# Side-chain replacements in a minibinder against a DUF2383 domain-containing protein

The target was a DUF2383 domain-containing protein from Rhodospirillaceae, possibly a single domain of it: MSEALRTALEEALDSEYRAEATFEAAIAAFGPVEPFVGVVEAARRNTDDLLRLFERHGLEPPANRWRGRIPKPADVAEACQTARNAVQDAAECYDRLIDRIEAEDARAVIQRLRDVARAMDLPMLKDCCDRSHHLDSL

The starting design was a minibinder of 84 residues: SPVTDDAGRRLREQLAGATTVDQANDVMDDFLDEILQLMAEVKADLEETGDEAKADAQMQDLLQLHWNMTKALRARLAEVRAAQ

Co-folded model of the target and the binder:
């Protein structure tokens, strides 16, 4: 039980750390512009929620292995696409994890993270990709 | 819309009362749950009425509310961090 929960929460947290590092790389390349500021703050909020679950369940969270290790995107179009991919990957991760989590509080958090990513973050990043495609085609 | 205007006002008031990073994030978590519930209601109404234009407008209002509140949270977190 707690080993399955630990493994699921580690996968979720690692996915959020990777997304956060991806957005930080975009900000490092192009400055603190939207949507990257918004999605990086969302990722940090998500890691806080997950870390509180580790604490509540007496589990030790893994270290952030992604901070500073994602290459800067070459242009804004790549930044939009890689950010969108990172959020899509996180949402798919949460889909796989939901059925493996029996603890009600953890399952509710994972479900919210998935639903917010799909309903709120991905539309903003799709818009980023669409706008950057117009600019690149010039 | 009156619904999203009221939600936005309430959440800004609750953020102003949050004096720690944890408190501000808890307020935002409650807000996100409310927005997801409102989006579910938009989807249920669409299924019942078939009114795609109304549902699209309501979803855009909710996305704009989310965006505005993300900016408000960012500002509040900066204030709270500066006070620590």
């Amino acid at each position: 039980m707690s080993e399955a929960l630990r493994t699921a929460l580690e996968e979720a947290l690692d996915s959020e750390y990777r997304a956060e590092a991806t957005f930080e790389a975009a900000i490092a390349a192009f400055g603190p512009v939207e949507p990257f500021v918004g999605v990086v703050e969302a990722a940090r909020r998500n890691t806080d929620d997950l870390l509180r679950l580790f604490e509540r369940h007496g589990l030790e969270p893994p270290a952030n292995r992604w901070r500073g290790r994602i290459p800067k995107p070459a242009d804004v179009a790549e930044a939009c696409q890689t950010a969108r991919n990172a959020v899509q990957d996180a949402a798919e991760c949460y889909d796989r994890l939901i059925d493996r989590i029996e603890a009600e509080d953890a399952r509710a958090v994972i479900q919210r993270l998935r639903d917010v990513a799909r309903a709120m973050d991905l539309p903003m990043l799709k818009d980023c990709c669409d706008r950057s495609h117009h600019l690149d085609s010039l | 819309s009156p619904v999203t205007d009221d939600a936005g006002r309430r959440l800004r008031e609750q953020l102003a009362g949050a004096t720690t990073v944890d408190q501000a994030n808890d307020v935002m978590d409650d807000f996100l749950d409310e927005i997801l519930q409102l989006m579910a209601e938009v989807k249920a109404d669409l299924e019942e009425t078939g009114d795609e234009a109304k549902a699209d407008a309501q979803m855009q209002d909710l996305l704009q509310l989310h965006w505005n509140m993300t900016k408000a949270l960012r500002a509040r977190l900066a204030e709270v961090r500066a006070a620590q």

The site was largely helical. On the target, a nonpolar patch around Val116, Met120 and Met124 adjoined a charged surface that included Glu41, Arg45, Asp48, Asp49, Arg52 and Arg112. The binder addressed both through helices 2 and 3.

All structures and outcomes were computed rather than measured, and real binding may differ. Each mutant carried replacements in the working design, the best binder up to that point, and was compared with it.

## 1. Asn25Tyr/Leu32Asn

In helix 2, Asn25 lay against target Arg45, and Leu32 against target Val116 and Met120. The mutant was predicted to underperform the working design by a wide margin. It could not be placed reliably on the target. Loss of leucine's nonpolar contact or crowding by tyrosine may have been responsible.

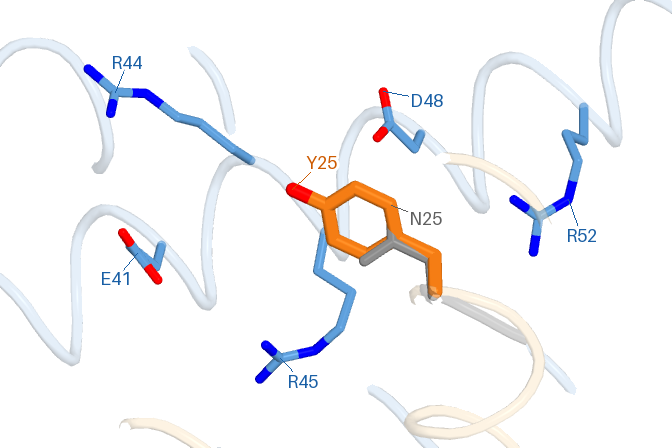
Asn25Tyr is laid onto the earlier pose near target Arg45 and Asp48, with the old side chain gray, the new one orange and target residues blue. In every panel, a dashed line is a polar contact in that particular model; the text follows the consensus of the predictions, so the two can differ.

## 2. Asp29Asn

Asp29, in helix 2, formed salt bridges with target Arg52 and Arg112 and sat near target Asp49. The replacement greatly tightened the predicted grip, and the mutant became the working design. Asn29 hydrogen-bonded to target Asp49 while still resting on Arg112. Turning a repulsion between carboxylates into a hydrogen bond, with little change in size, probably outweighed the lost salt bridges.

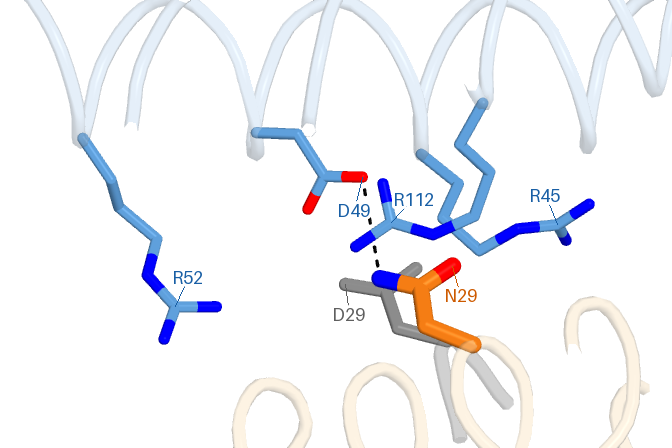
Asp29Asn is shown among target Arg45, Asp49, Arg52 and Arg112.

## 3. Asp26Leu/Leu32Pro

Along helix 2, Asp26 paired with target Arg52, and Leu32 covered target Val116 and Met120. Modelling suggested far poorer binding. No dependable pose emerged. Proline lacks a backbone amide hydrogen and probably disrupted the helix, although losing the salt bridge may also have mattered.

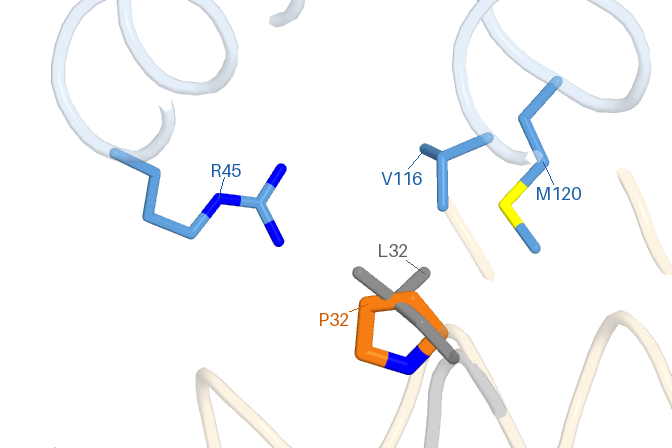
Leu32Pro is shown beside target Arg45, Val116 and Met120.

## 4. His66Arg

His66, in helix 3, rested on target Met120. The computed outlook was neutral, and histidine was retained. Arg66 kept that contact and formed a salt bridge with target Asp121, but also approached target Arg45. Attraction and repulsion may have roughly cancelled.

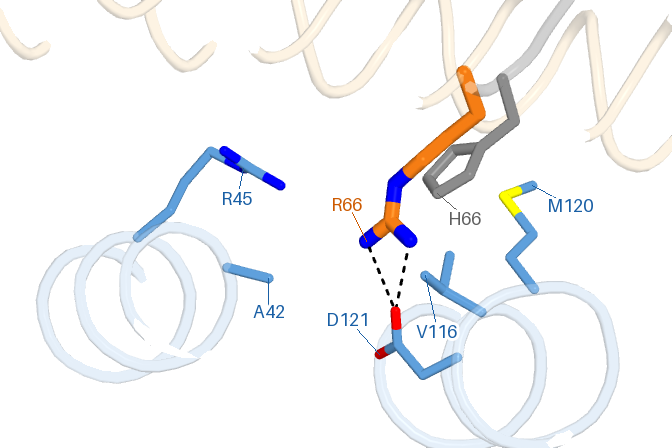
His66Arg is shown with target Arg45, Met120 and Asp121.

## 5. Leu73Ile/Arg74Trp

In helix 3, Leu73 contacted target Arg45, while Arg74 formed salt bridges with target Glu34 and Glu41. This mutant fell short of the working design in the prediction. Ile73 only grazed target Arg45, and Trp74 lay against target Val37 and Glu41 without pairing any charge. Either the thinner packing or the missing salt bridges could have explained the decline.

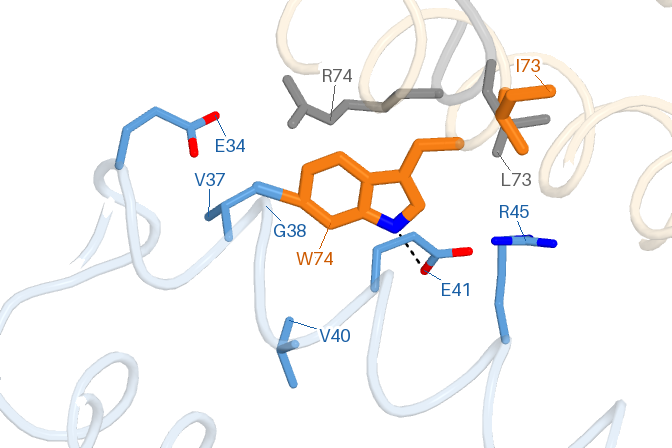
Leu73Ile/Arg74Trp is shown against target Glu34, Val37, Glu41 and Arg45.

## 6. Asp26Gln/Asp33Trp

Asp26 and Asp33 linked helix 2 to target Arg52 and Arg112, respectively, through salt bridges. Replacing both loosened the modelled grip. Gln26 found no stable partner, while Trp33 leaned on target Arg112. Giving up both charge pairs plausibly cost more than was recovered, even though binder Asp22 now paired with target Arg52.

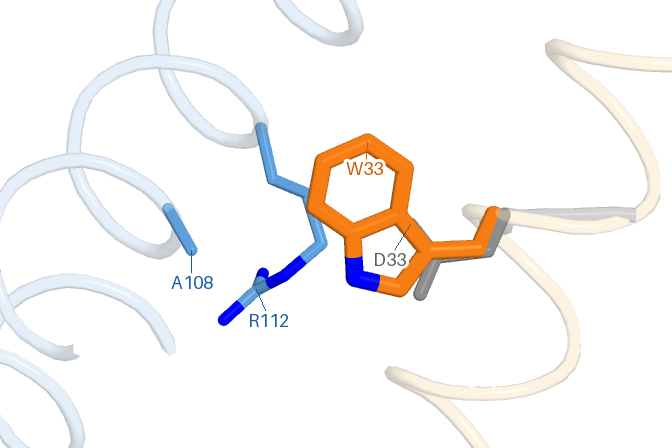
Asp33Trp is shown near target Ala108 and Arg112.

## 7. Asp22Ala/Met28Glu

In helix 2, Asp22 scarcely reached target Arg52, and Met28 lay along target Arg45. The calculation pointed to much poorer binding. Ala22 remained peripheral, and Glu28 kept contact with target Arg45, adding a salt bridge, while binder Arg74 lost its bridge to target Glu41. The new charge pair may not have repaid the cost of stripping water from glutamate, though the replacements were not separated.

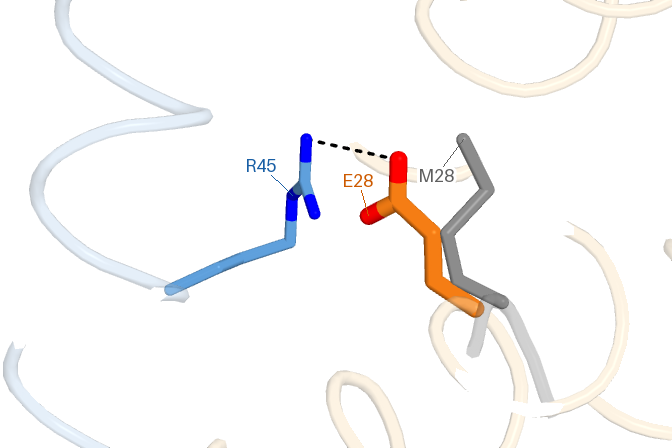
Met28Glu is shown beside target Arg45.

## 8. His66Phe

Phenylalanine replaced the helix 3 histidine that touched target Met120. The predicted effect on binding was negative. Phe66 touched the same methionine, so the contacts did not explain the decline.

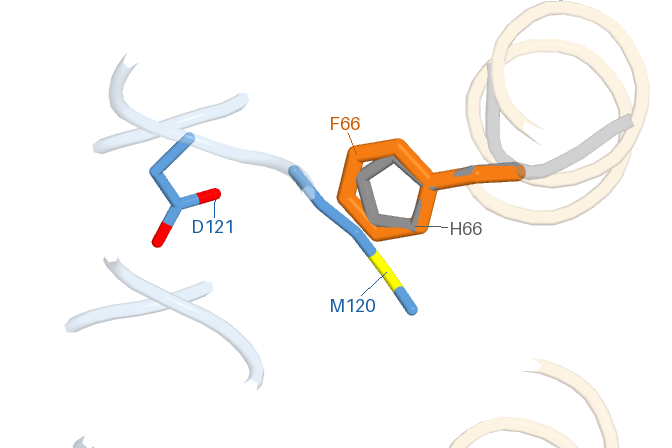
His66Phe is shown with target Met120 and Asp121.

## 9. Leu32Glu

Leu32 joined helix 2 to target Val116 and Met120. The mutant was expected to perform like the working design and was not adopted. Glu32 kept target Val116 and exchanged Met120 for a salt bridge with Arg45. Binder Asn29 gained hydrogen bonds to target Arg45 and Arg112, while binder Asp33 lost its salt bridge. The new polar contacts apparently offset the losses.

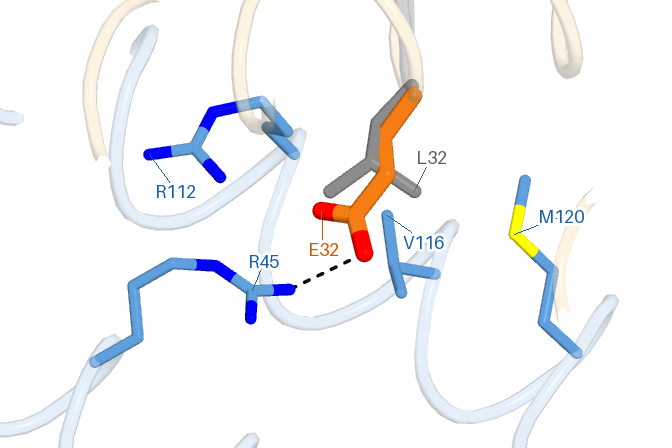
Leu32Glu is shown among target Arg45, Arg112, Val116 and Met120.

## 10. Met28Gln

Met28, which flanked target Arg45 from helix 2, was replaced alone. The predicted grip weakened sharply. Gln28 still contacted that arginine, but binder Met39 and Leu73 lost their contacts with target Met120 and Arg45, and binder Arg74 its salt bridge to target Glu41. Together with the glutamate mutant, this suggested that a nonpolar side chain here helped seat both helices.

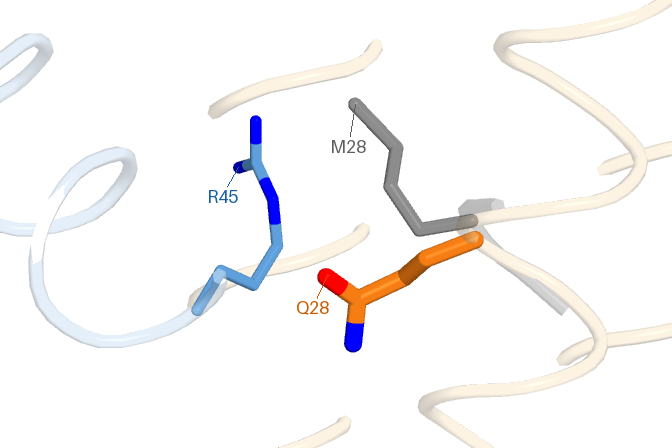
Met28Gln is shown beside target Arg45.

## 11. Asn29Arg/Leu36Arg

In helix 2, Asn29 hydrogen-bonded to target Asp49 and touched Arg112, while Leu36 rested on target Asp115 and Met120. Modelling indicated far weaker binding. The binder's position became uncertain. Two long, positive side chains near target Arg112 may have caused crowding and repulsion.

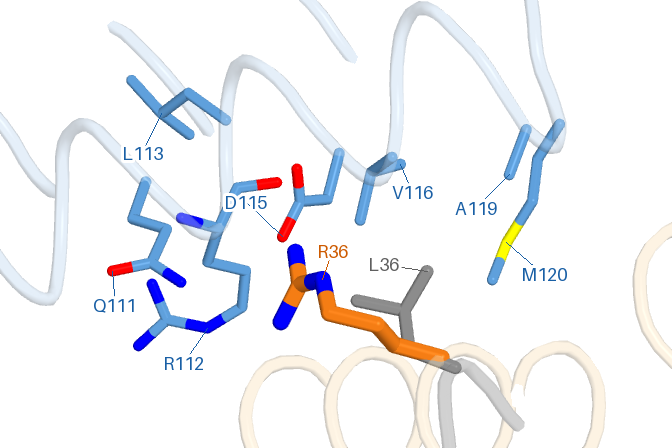
Leu36Arg is laid onto the earlier pose near target Arg112, Asp115, Val116 and Met120.

## 12. Asp22Leu/Leu36Ser

Asp22 brushed target Arg52, and Leu36, farther along helix 2, met target Asp115 and Met120. The computed outlook was unfavorable. The binder adopted a different pose, in which Leu22 had no consistent partner and Ser36 touched target Ala108 and hydrogen-bonded to Arg112. Leu36 had probably helped hold the original alignment, although its effect was not isolated.

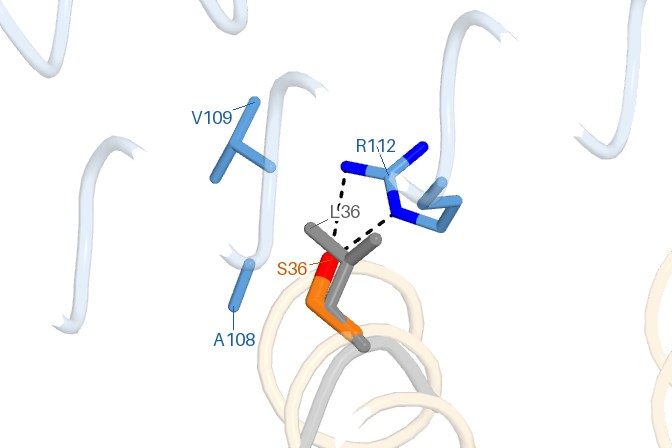
Leu36Ser is shown near target Ala108 and Arg112, with the old binder laid onto the new pose.

## 13. Asp22Gly

Glycine replaced Asp22 of helix 2, which lay just within reach of target Arg52. The mutant roughly matched the working design in the prediction and was not carried forward. Gly22 made similarly slight contact, suggesting that aspartate had contributed little.

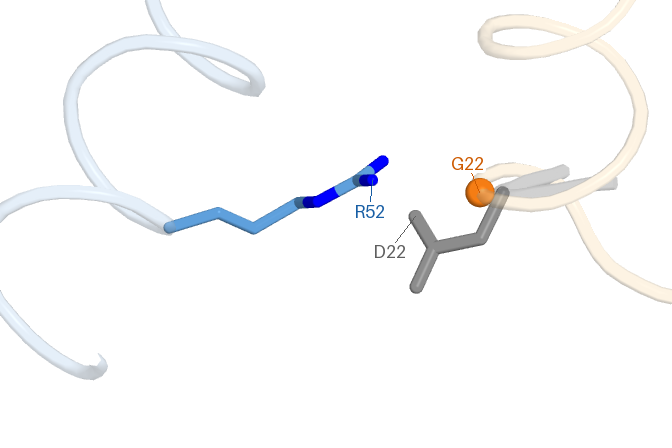
Asp22Gly is shown near target Arg52.

## 14. Asp22Arg/Leu73Trp

Asp22 in helix 2 grazed target Arg52, and Leu73 in helix 3 contacted target Arg45. The replacements tightened the modelled grip, and both entered the working design. Arg22 formed salt bridges with target Asp48 and Glu55, despite lying against the like-charged Arg52, and Trp73 spanned target Glu41 and Arg45. Binder Arg81 took over the salt bridge to target Glu41 from binder Arg74. Both arginine's reach and the broad indole ring could have helped.

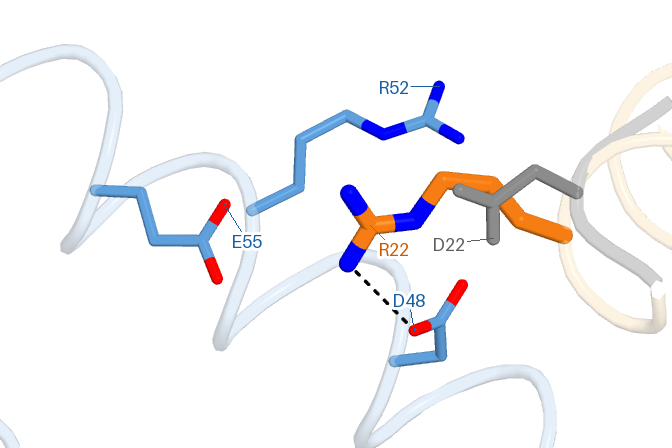
Asp22Arg is shown with target Asp48, Arg52 and Glu55.

## 15. Arg22Ser/Arg81Leu

Arg22 in helix 2 paired with target Asp48 and Glu55, and Arg81 in helix 3 with target Glu41. The calculation suggested essentially unchanged binding, so both arginines stayed. Ser22 hydrogen-bonded to target Asp48, Leu81 made no lasting contact, and binder Arg74 regained its bridge to target Glu41. These salt bridges seemed replaceable, indirectly pointing to Trp73 in the preceding gain.

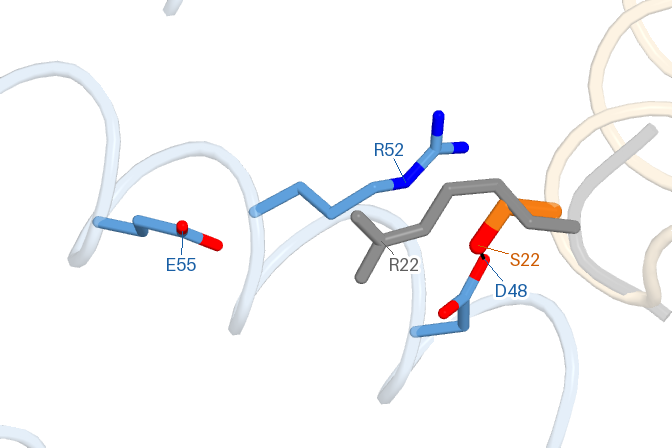
Arg22Ser is shown with target Asp48, Arg52 and Glu55.

## 16. Trp73Tyr

Trp73, in helix 3, covered target Glu41 and Arg45. The predicted outlook with tyrosine was negative. Of those two residues, Tyr73 retained only the arginine, and binder Arg74 lost contact with target Gly38. The larger indole probably covered the aliphatic stems of the charged side chains more fully.

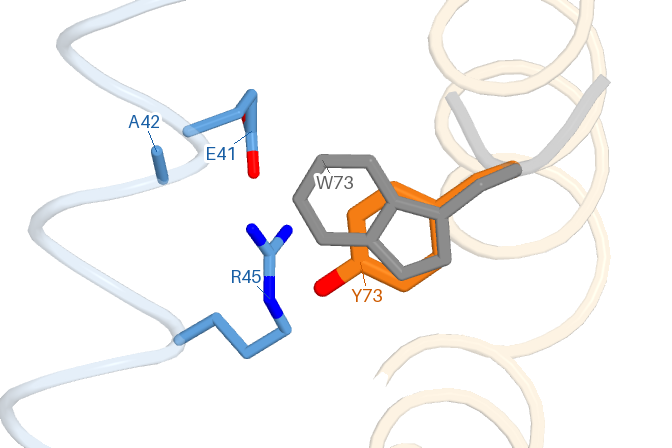
Trp73Tyr is shown against target Glu41, Ala42 and Arg45.

## 17. Asp33Leu/Arg74Val

Asp33 in helix 2 paired with target Arg112, while Arg74 in helix 3 paired with target Glu34 and touched Val37, Gly38 and Glu41. The mutant was predicted to outperform the working design and succeeded it. Leu33 lay against target Arg112, Val74 met target Val37 and Glu41, and binder Asn29 gained a hydrogen bond to target Arg112. Compact nonpolar packing may have been worth more than the salt bridges, but neither replacement could be credited alone.

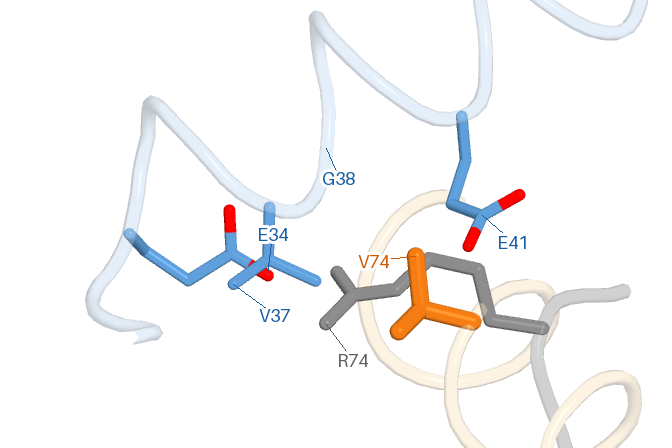
Arg74Val is shown among target Glu34, Val37, Gly38 and Glu41.

## The final design and the preferences of the site

The best design, Asp22Arg/Asp29Asn/Asp33Leu/Leu73Trp/Arg74Val, had a confidently modelled interface and was predicted to bind far better than the start: SPVTDDAGRRLREQLAGATTVRQANDVMNDFLLEILQLMAEVKADLEETGDEAKADAQMQDLLQLHWNMTKAWVARLAEVRAAQ

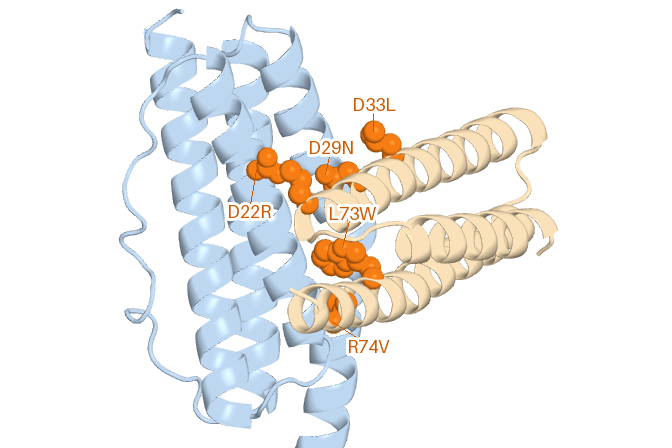
The final complex is shown with the target pale blue, the binder pale orange and side chains that differ from the start as orange spheres.

The predictions favored a binder that surrounded target Arg45 with nonpolar surface, from methionine at binder position 28 and tryptophan at 73. At position 29 they favored a neutral amide, which in the final design hydrogen-bonded to target Arg45, Asp49 and Arg112. Single replacements supported all three preferences.

Binder Leu32, Ile35, Leu36 and His66 covered target Met120, although glutamate at 32 and arginine at 66 were tolerated, each finding an opposite charge. Leucine at 33 and valine at 74 were favored as a pair, while positions 22 and 81 appeared permissive.

The predictions disfavored polar replacements for binder Met28, an acid at 29, phenylalanine at 66 and a smaller ring at 73. Less directly, double mutants argued against proline within helix 2, removal of Asp26, and arginine or serine at 36. Despite its many charges, the modelled site generally rewarded close packing and well-matched hydrogen bonds more than additional salt bridges.